Recognition of HypA by a nanobody

The target is hydrogenase maturation factor HypA from Streptosporangiales: MHELGIAGAVLRAVERRAAGRRVRRARVRAGALLHISGPALNQAFVSVSDGTVADGAHLDVVIEPARLGCRSCGRTTTSDRMLAICPGCGGTHIDLQSGDGLVLESVQFVEAERKVENEPST

The starting binder is a nanobody (VHH) of 121 residues: DVQLQESGGGSVQAGGSLTLSCTASGLVYIIYEMGWYRQAPGKERELIATIDKDGTINYKDSVQGRFIITRDNTGDNTKSTVTLQMNRLKPEDTAVYYCNTITEPDVRITWGQGTRVTVSS

Co-folded model of the target and the binder:
């Protein structure tokens, strides 16, 4: 709900992935049902990462619509909000498949100064 | 995806106890860390306790000594239950409490819908 709490969880995950390496950038895919602002989450991340291996790192935030599954007709629908009724069949048994969480997609580390950097992704 | 089911909230008088429970199912994912956040009226949501699959626990200072987080080791770590035993409750513990998970190897972070705890004077 609040970006600071979410940023803290992201930081813990980033730190675990980093295993002591300095972090330059991280990318997250955040579900729309979290109702967060990408810029606000980045600002919160900068705040909580102060003094950590992610100090000064940029957090790229991609907001994705929720995915909803209908148990009655089996269709999948994307939406920016939770739906009570399947838009395809009118059924009322809607499962949330994704959209209430966040995925850490990638972490990019600060490279050694003398190395050739061809494809900085990890 | 991870599914969370929270329970155990309610009202209690100051000095009382409540136990919160959260069951997480990750299907194909390992549930690495589980934790609890809370959000009091007019305040920002704060992390109060975490426990990972190896048993490492962290508490926020304001709840240390009063709250106990425990985690049930289920099967292949794709289903886990975390419990928060809250003792010596104070009115300032009044909040909505949210369960939280972080998975492996694909890092997915999920929060529950929240359960309300009210502590009256």
């Amino acid at each position: 709900m609040h970006e600071l709490g979410i940023a803290g969880a992201v930081l813990r995950a980033v730190e675990r992935r980093a295993a002591g390496r300095r972090v330059r950038r991280a990318r997250v895919r955040a579900g729309a049902l979290l109702h967060i602002s990408g810029p606000a989450l980045n600002q919160a991340f900068v705040s909580v990462s102060d003094g950590t291996v992610a100090d000064g790192a940029h957090l790229d935030v991609v907001i994705e619509p929720a995915r909803l599954g209908c148990r009655s007709c089996g269709r999948t629908t994307t939406s920016d909000r939770m739906l009570a009724i399947c838009p395809g069949c009118g059924g009322t048994h809607i499962d949330l498949q994704s959209g209430d969480g966040l995925v850490l997609e990638s972490v990019q580390f600060v490279e050694a100064e003398r190395k050739v950097e061809n494809e900085p992704s990890t | 995806d991870v599914q969370l089911q929270e329970s155990g909230g309610g009202s209690v008088q100051a000095g009382g106890s409540l136990t919160l429970s959260c069951t997480a199912s990750g299907l194909v994912y390992i549930i690495y860390e589980m934790g609890w956040y809370r959000q009091a009226p007019g305040k920002e949501r704060e992390l109060i306790a975490t426990i990972d699959k190896d048993g490492t626990i962290n508490y926020k200072d304001s709840v240390q000594g009063r709250f106990i987080i425990t985690r049930d080791n289920t099967g292949d770590n794709t289903k886990s239950t975390v419990t928060l035993q809250m003792n010596r409750l104070k009115p300032e513990d009044t909040a909505v409490y949210y369960c939280n998970t972080i998975t492996e190897p694909d890092v997915r972070i999920t929060w529950g819908q929240g359960t309300r705890v009210t502590v009256s004077s």

The site combines a helical surface near the target's N-terminus, bearing A9, R12 and R16, with the strand from L102 to L104. In the binder's CDR3, V107 and I109 form backbone hydrogen bonds with that strand. In CDR1, Y32 lies against target R16, and E33 forms a salt bridge with target R12. Framework residues, including Y37 and W111, also cover the helical surface.

Numbering is sequential along each chain and follows no antibody scheme. All structures and effects on binding described here are computed predictions, not laboratory measurements.

1. Y32L, V107Y and I109L together are flagged for a possible loss of predicted affinity. The original residues touch target R16 and supply the backbone bonds to target L102 and L104. The variant cannot be placed reliably on HypA, so no single change can be blamed, and the starting sequence remains the working design.

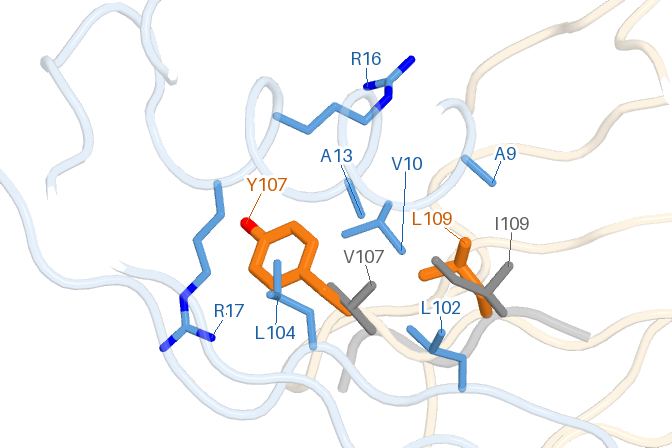
V107Y and I109L near target A9, V10, A13, L102 and L104, with old side chains in gray, new ones in orange and target residues in blue. Here and below, any dashes link polar atoms that lie close in one sampled model; the text goes by what most predictions agree on, which may be fewer bonds.

2. Y32E appears detrimental to predicted binding. Glutamate could in principle pair with target R16, but no dependable binding geometry emerges. The broad face of the tyrosine may suit this arginine better than a negative charge does, and Y32 stays.

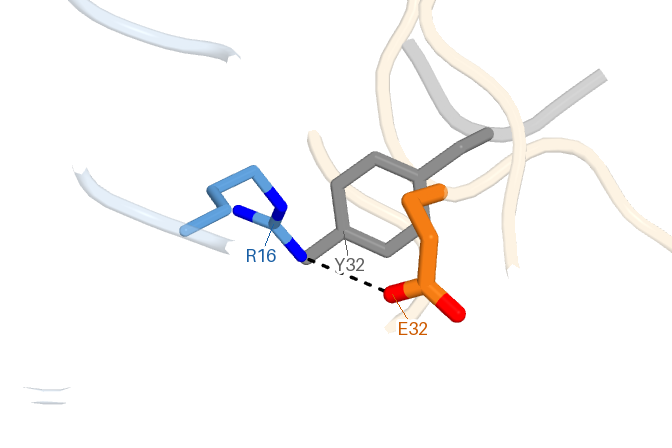
Y32E beside target R16.

3. With T56I, N58Y and V107I, the modelled grip on the target is far looser than before. Binder T56 and N58, in CDR2, have no lasting contact to lose, whereas V107 pairs with target L104. The new complex is too uncertain to reveal a cause, and the variant is dropped.

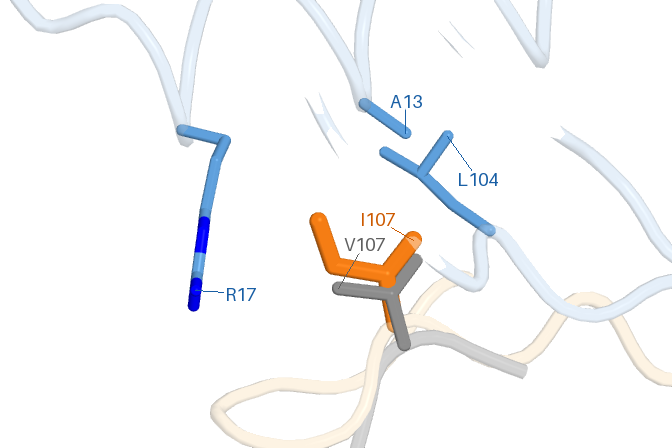
V107I among target A13, R17 and L104.

4. The predicted effect of D106P on binding is positive. The CDR3 aspartate makes no persistent contact, while proline rests against target V103. Its nonpolar ring suits a valine neighbour and may also stiffen the loop just ahead of the strand-pairing residues. D106P enters the working design.

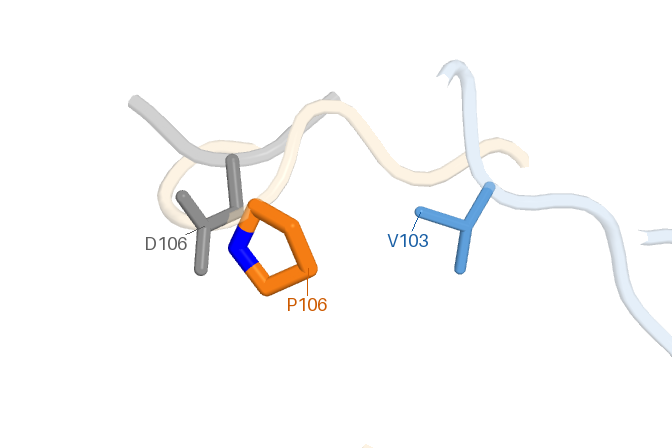
D106P beside target V103.

5. Computed binding strength for the I102Y variant seems level with the working design. In CDR3, isoleucine only grazes target A9, R12 and A13, whereas tyrosine lies against A13 and R16. Binder E44 and L47 gain contacts with target L4 and R12, respectively, but binder Y37 loses its hydrogen bond to R12, and I109 leaves target V10. Gains and losses plausibly cancel, and the change is not adopted.

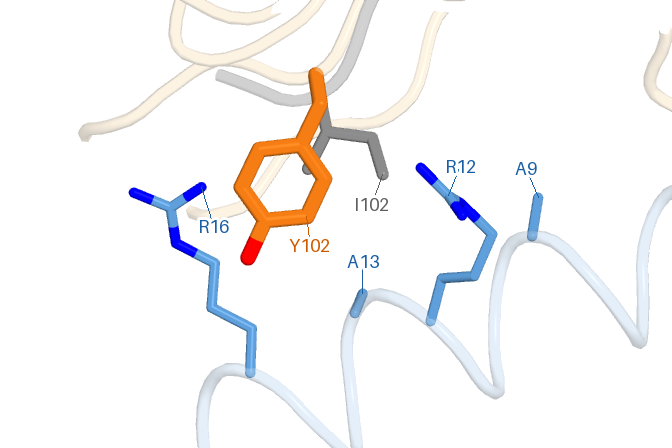
I102Y with target A9, R12, A13 and R16.

6. In this binder, P105T, P106T and V107I are predicted to reduce binding sharply. Two CDR3 prolines disappear, including the one touching target V103, and no trustworthy pose remains. A more flexible loop is one possible cause, although the changes are not tested separately. None is retained.

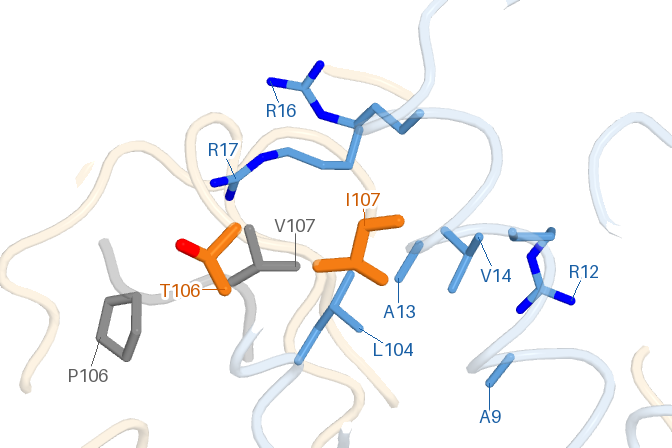
V107I and P106T, laid onto the earlier pose, near target A13, R16, R17 and L104.

7. T103S is flagged as possibly making no difference to predicted affinity. Neither threonine nor serine at this CDR3 position holds a steady contact with HypA, so the lost methyl group seems to matter little. The working design keeps threonine.

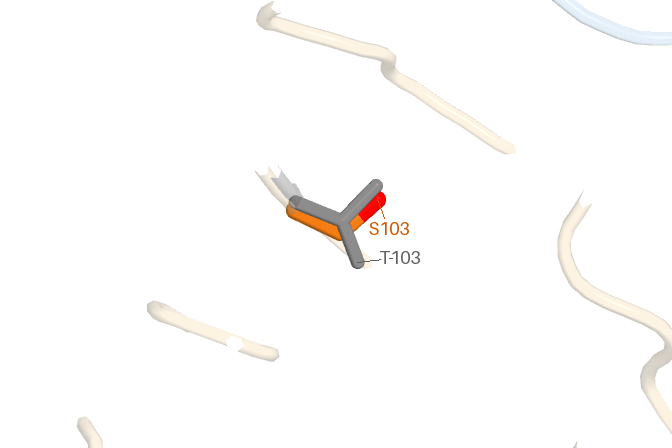
T103S, with no target residue near enough to draw.

8. R108F appears to harm modelled binding. The CDR3 arginine touches target V103, and phenylalanine extends that contact to G101 and L102. However, binder P106 loses its hold on V103, and binder D1 comes near the like charge of target D100. These costs may outweigh both the wider packing and an added contact between binder L47 and target R12. R108 stays.

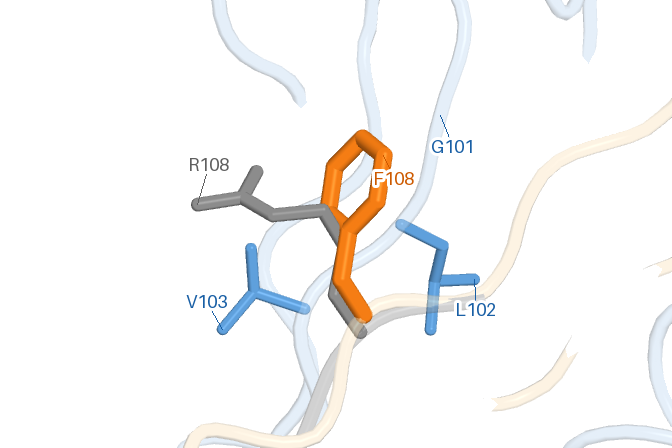
R108F against target G101, L102 and V103.

9. The E33Q variant's predicted grip is far looser than before. Glutamine is close to glutamate in size but lacks the charge for the salt bridge with target R12. The binder adopts a different pose, in which Q33 merely brushes target R81. This suggests that the charge pair helps orient the whole nanobody, and E33 is kept.

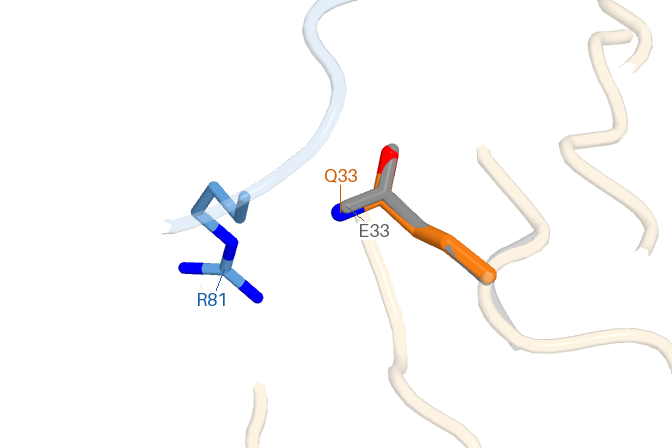
E33Q near target R81, with the old binder laid onto the new pose.

10. The combined effect of T50Y, T56I and V107I on computed binding is positive. In CDR2, Y50 reaches target R12, which threonine does not engage, while position 56 still has no stable contact. Binder I107 keeps the backbone bond and packing with target L104 and adds A13 and R17, though binder W111 loses target A9. Both the new ring and the larger aliphatic side chain could help, but neither is isolated, and V107I also occurs in the unfavourable variants 3 and 6. All three changes are carried forward.

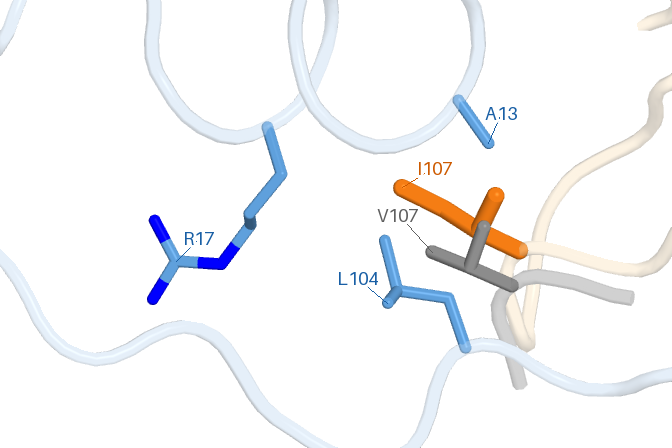
V107I with target A13, R17 and L104.

11. Predicted binding strength for the T110V variant seems far lower than for the working design. Neither residue at this CDR3 position steadily touches HypA, yet exchanging a hydroxyl for a methyl group shifts the pose. The contacts do not explain the loss, and T110 stays.

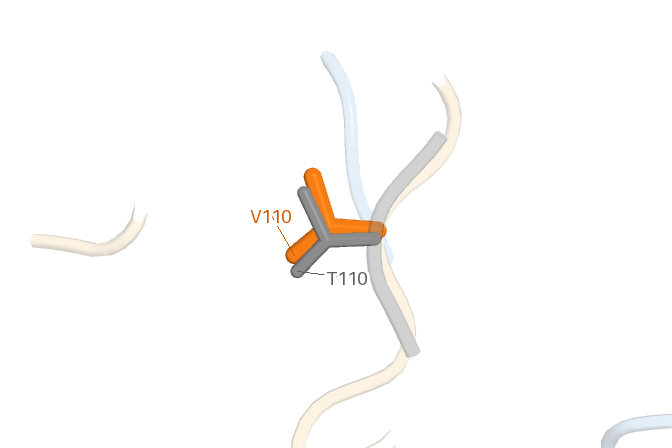
T110V, with no target residue within drawing range.

12. In the current binder, I102Y boosts predicted binding. Where isoleucine skims target A9, R12 and A13, tyrosine now settles against them and forms hydrogen bonds to R12 and the A9 backbone. Binder E104 gains a salt bridge with target R16, I107 also reaches that arginine, and binder E44 meets target L4. Binder E33 and Y37 give up packing against target R12 and G5, respectively. The contrast with variant 5 suggests that the changes from variant 10 let the tyrosine sit differently. I102Y joins the working design.

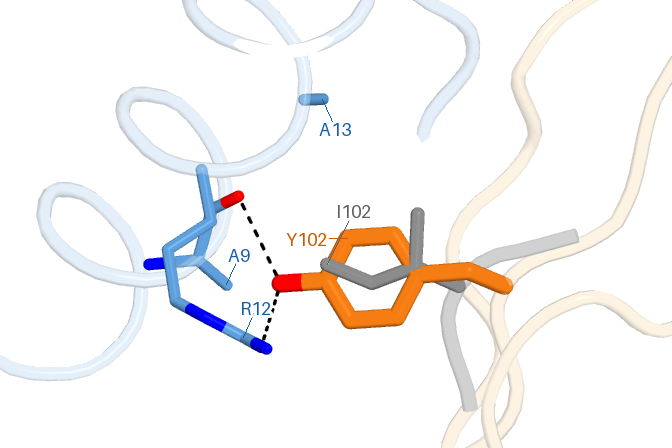
I102Y against target A9, R12 and A13.

13. Y102S, E104D and I109F are flagged for a possible large loss of computed affinity. Serine loses the tyrosine's contacts, although D104 preserves the salt bridge with target R16. Binder F109 touches target A9, V10 and L102 but lacks the backbone bond to L102. The pose shifts, and binder E44, I107 and W111 lose contacts too. Weaker anchoring on either helix or strand could be responsible, and the variant is set aside.

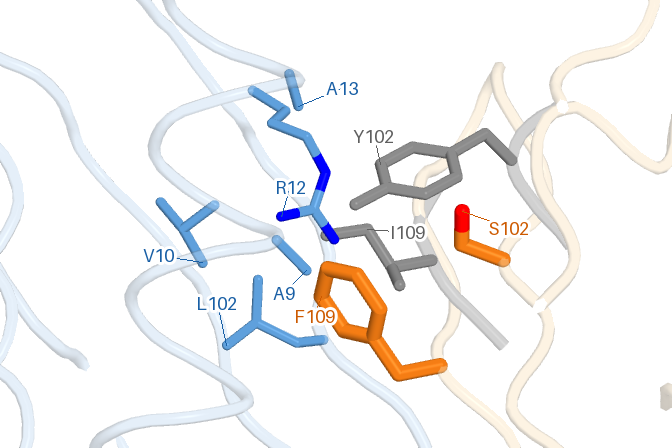
I109F and Y102S with target A9, V10, R12, A13 and L102.

14. T103S, made in the updated working design, appears inconsequential for predicted binding. As in variant 7, neither side chain engages the target consistently, and threonine remains.

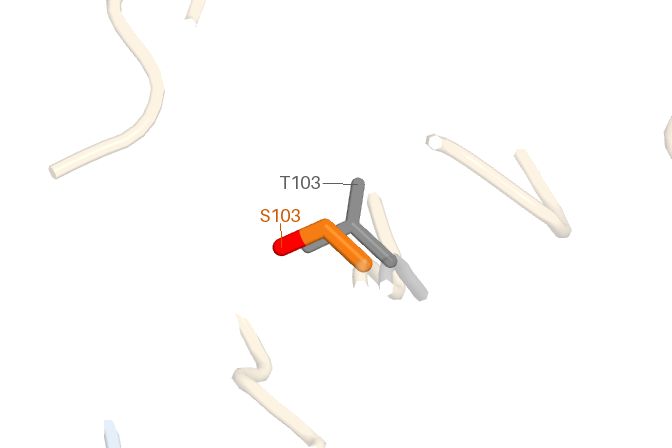
T103S, with no target residue close enough to show.

15. With Y29P, I30R and T110V, the expected grip is much looser than before. None of the replaced residues has a regular target contact, and the variant's placement is unreliable. T110V may suffice to explain the loss, given variant 11, so the effect of the two CDR1 changes is unknown. All are discarded.

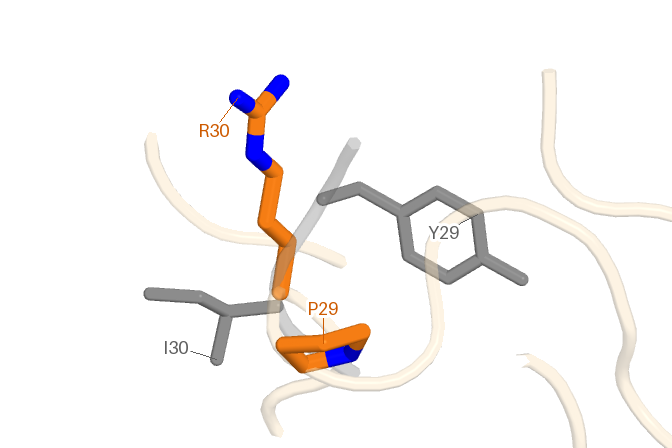
I30R and Y29P, laid onto the earlier pose, with no target residue near enough to draw.

16. The modelled effect of Y32I, E33D and E104Y on binding is strongly negative. The changes remove the ring beside target R16, shorten the acid paired with target R12 and take away the charge paired with R16. Poorer recognition of these arginines is a reasonable inference, but no credible complex is available to support it. The working design is unchanged.

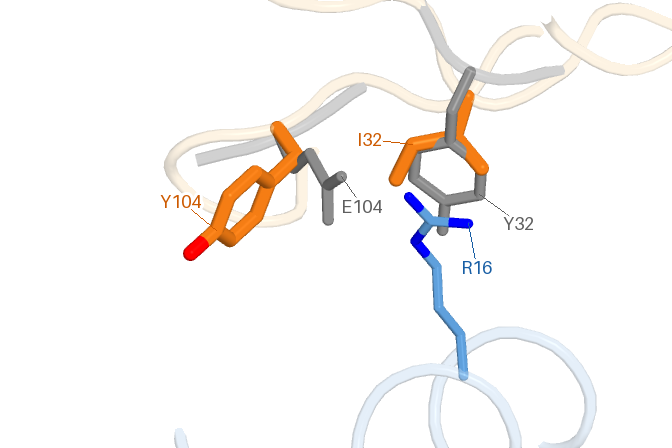
E104Y and Y32I, laid onto the earlier pose, around target R16.

17. With Y32D, Y102G and I107F, predicted binding strength seems far below that of the working design. Two tyrosines that cover the target helix are removed, and a bulky ring replaces the isoleucine between that helix and target L104. Lost packing and crowding are both possible, but the geometry is too uncertain to distinguish them. The variant is not kept.

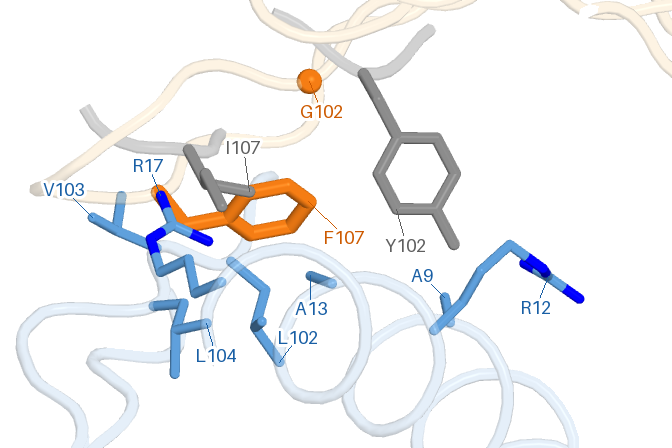
I107F and Y102G near target A9, R12, A13, R17 and L102 to L104.

The best design overall is variant 12: DVQLQESGGGSVQAGGSLTLSCTASGLVYIIYEMGWYRQAPGKERELIAYIDKDGIINYKDSVQGRFIITRDNTGDNTKSTVTLQMNRLKPEDTAVYYCNTYTEPPIRITWGQGTRVTVSS

It carries T50Y, T56I, I102Y, D106P and V107I. It is predicted to bind far better than the starting nanobody, and its interface is modelled with confidence.

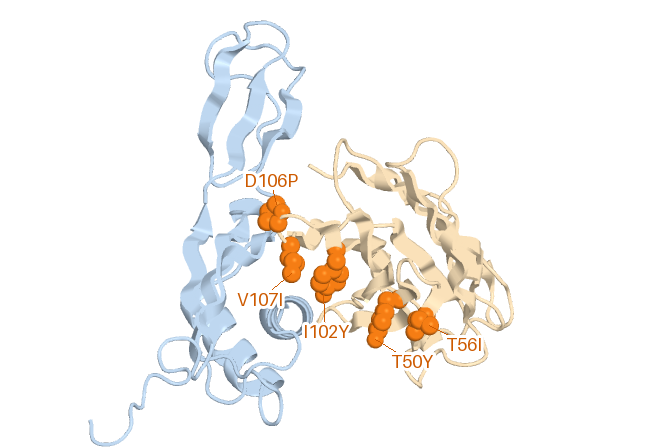
The final complex, with the target in pale blue, the binder in pale orange and side chains that differ from the start as orange spheres.

Along the HypA helix, the predictions favour acidic and aromatic partners for the arginines: binder E33, Y50 and Y102 around target R12, and binder E104 and Y32 at target R16. Single changes support E33, Y32 and Y102, the last only once T50Y, T56I and V107I are present. Along the target strand, they favour proline at binder position 106, arginine over phenylalanine at 108, and isoleucines at 107 and 109 whose backbones pair with target L104 and L102, although those isoleucines are tested only in combined changes. Framework E44, L47 and W111 complete the interface.

The predictions argue against neutralizing binder E33, making position 32 acidic or replacing T110 with valine, despite its lack of steady contact. Aromatic residues at binder positions 107 to 109 also call for caution, since every variant carrying one has weaker predicted binding, even when the ring touches more of the target.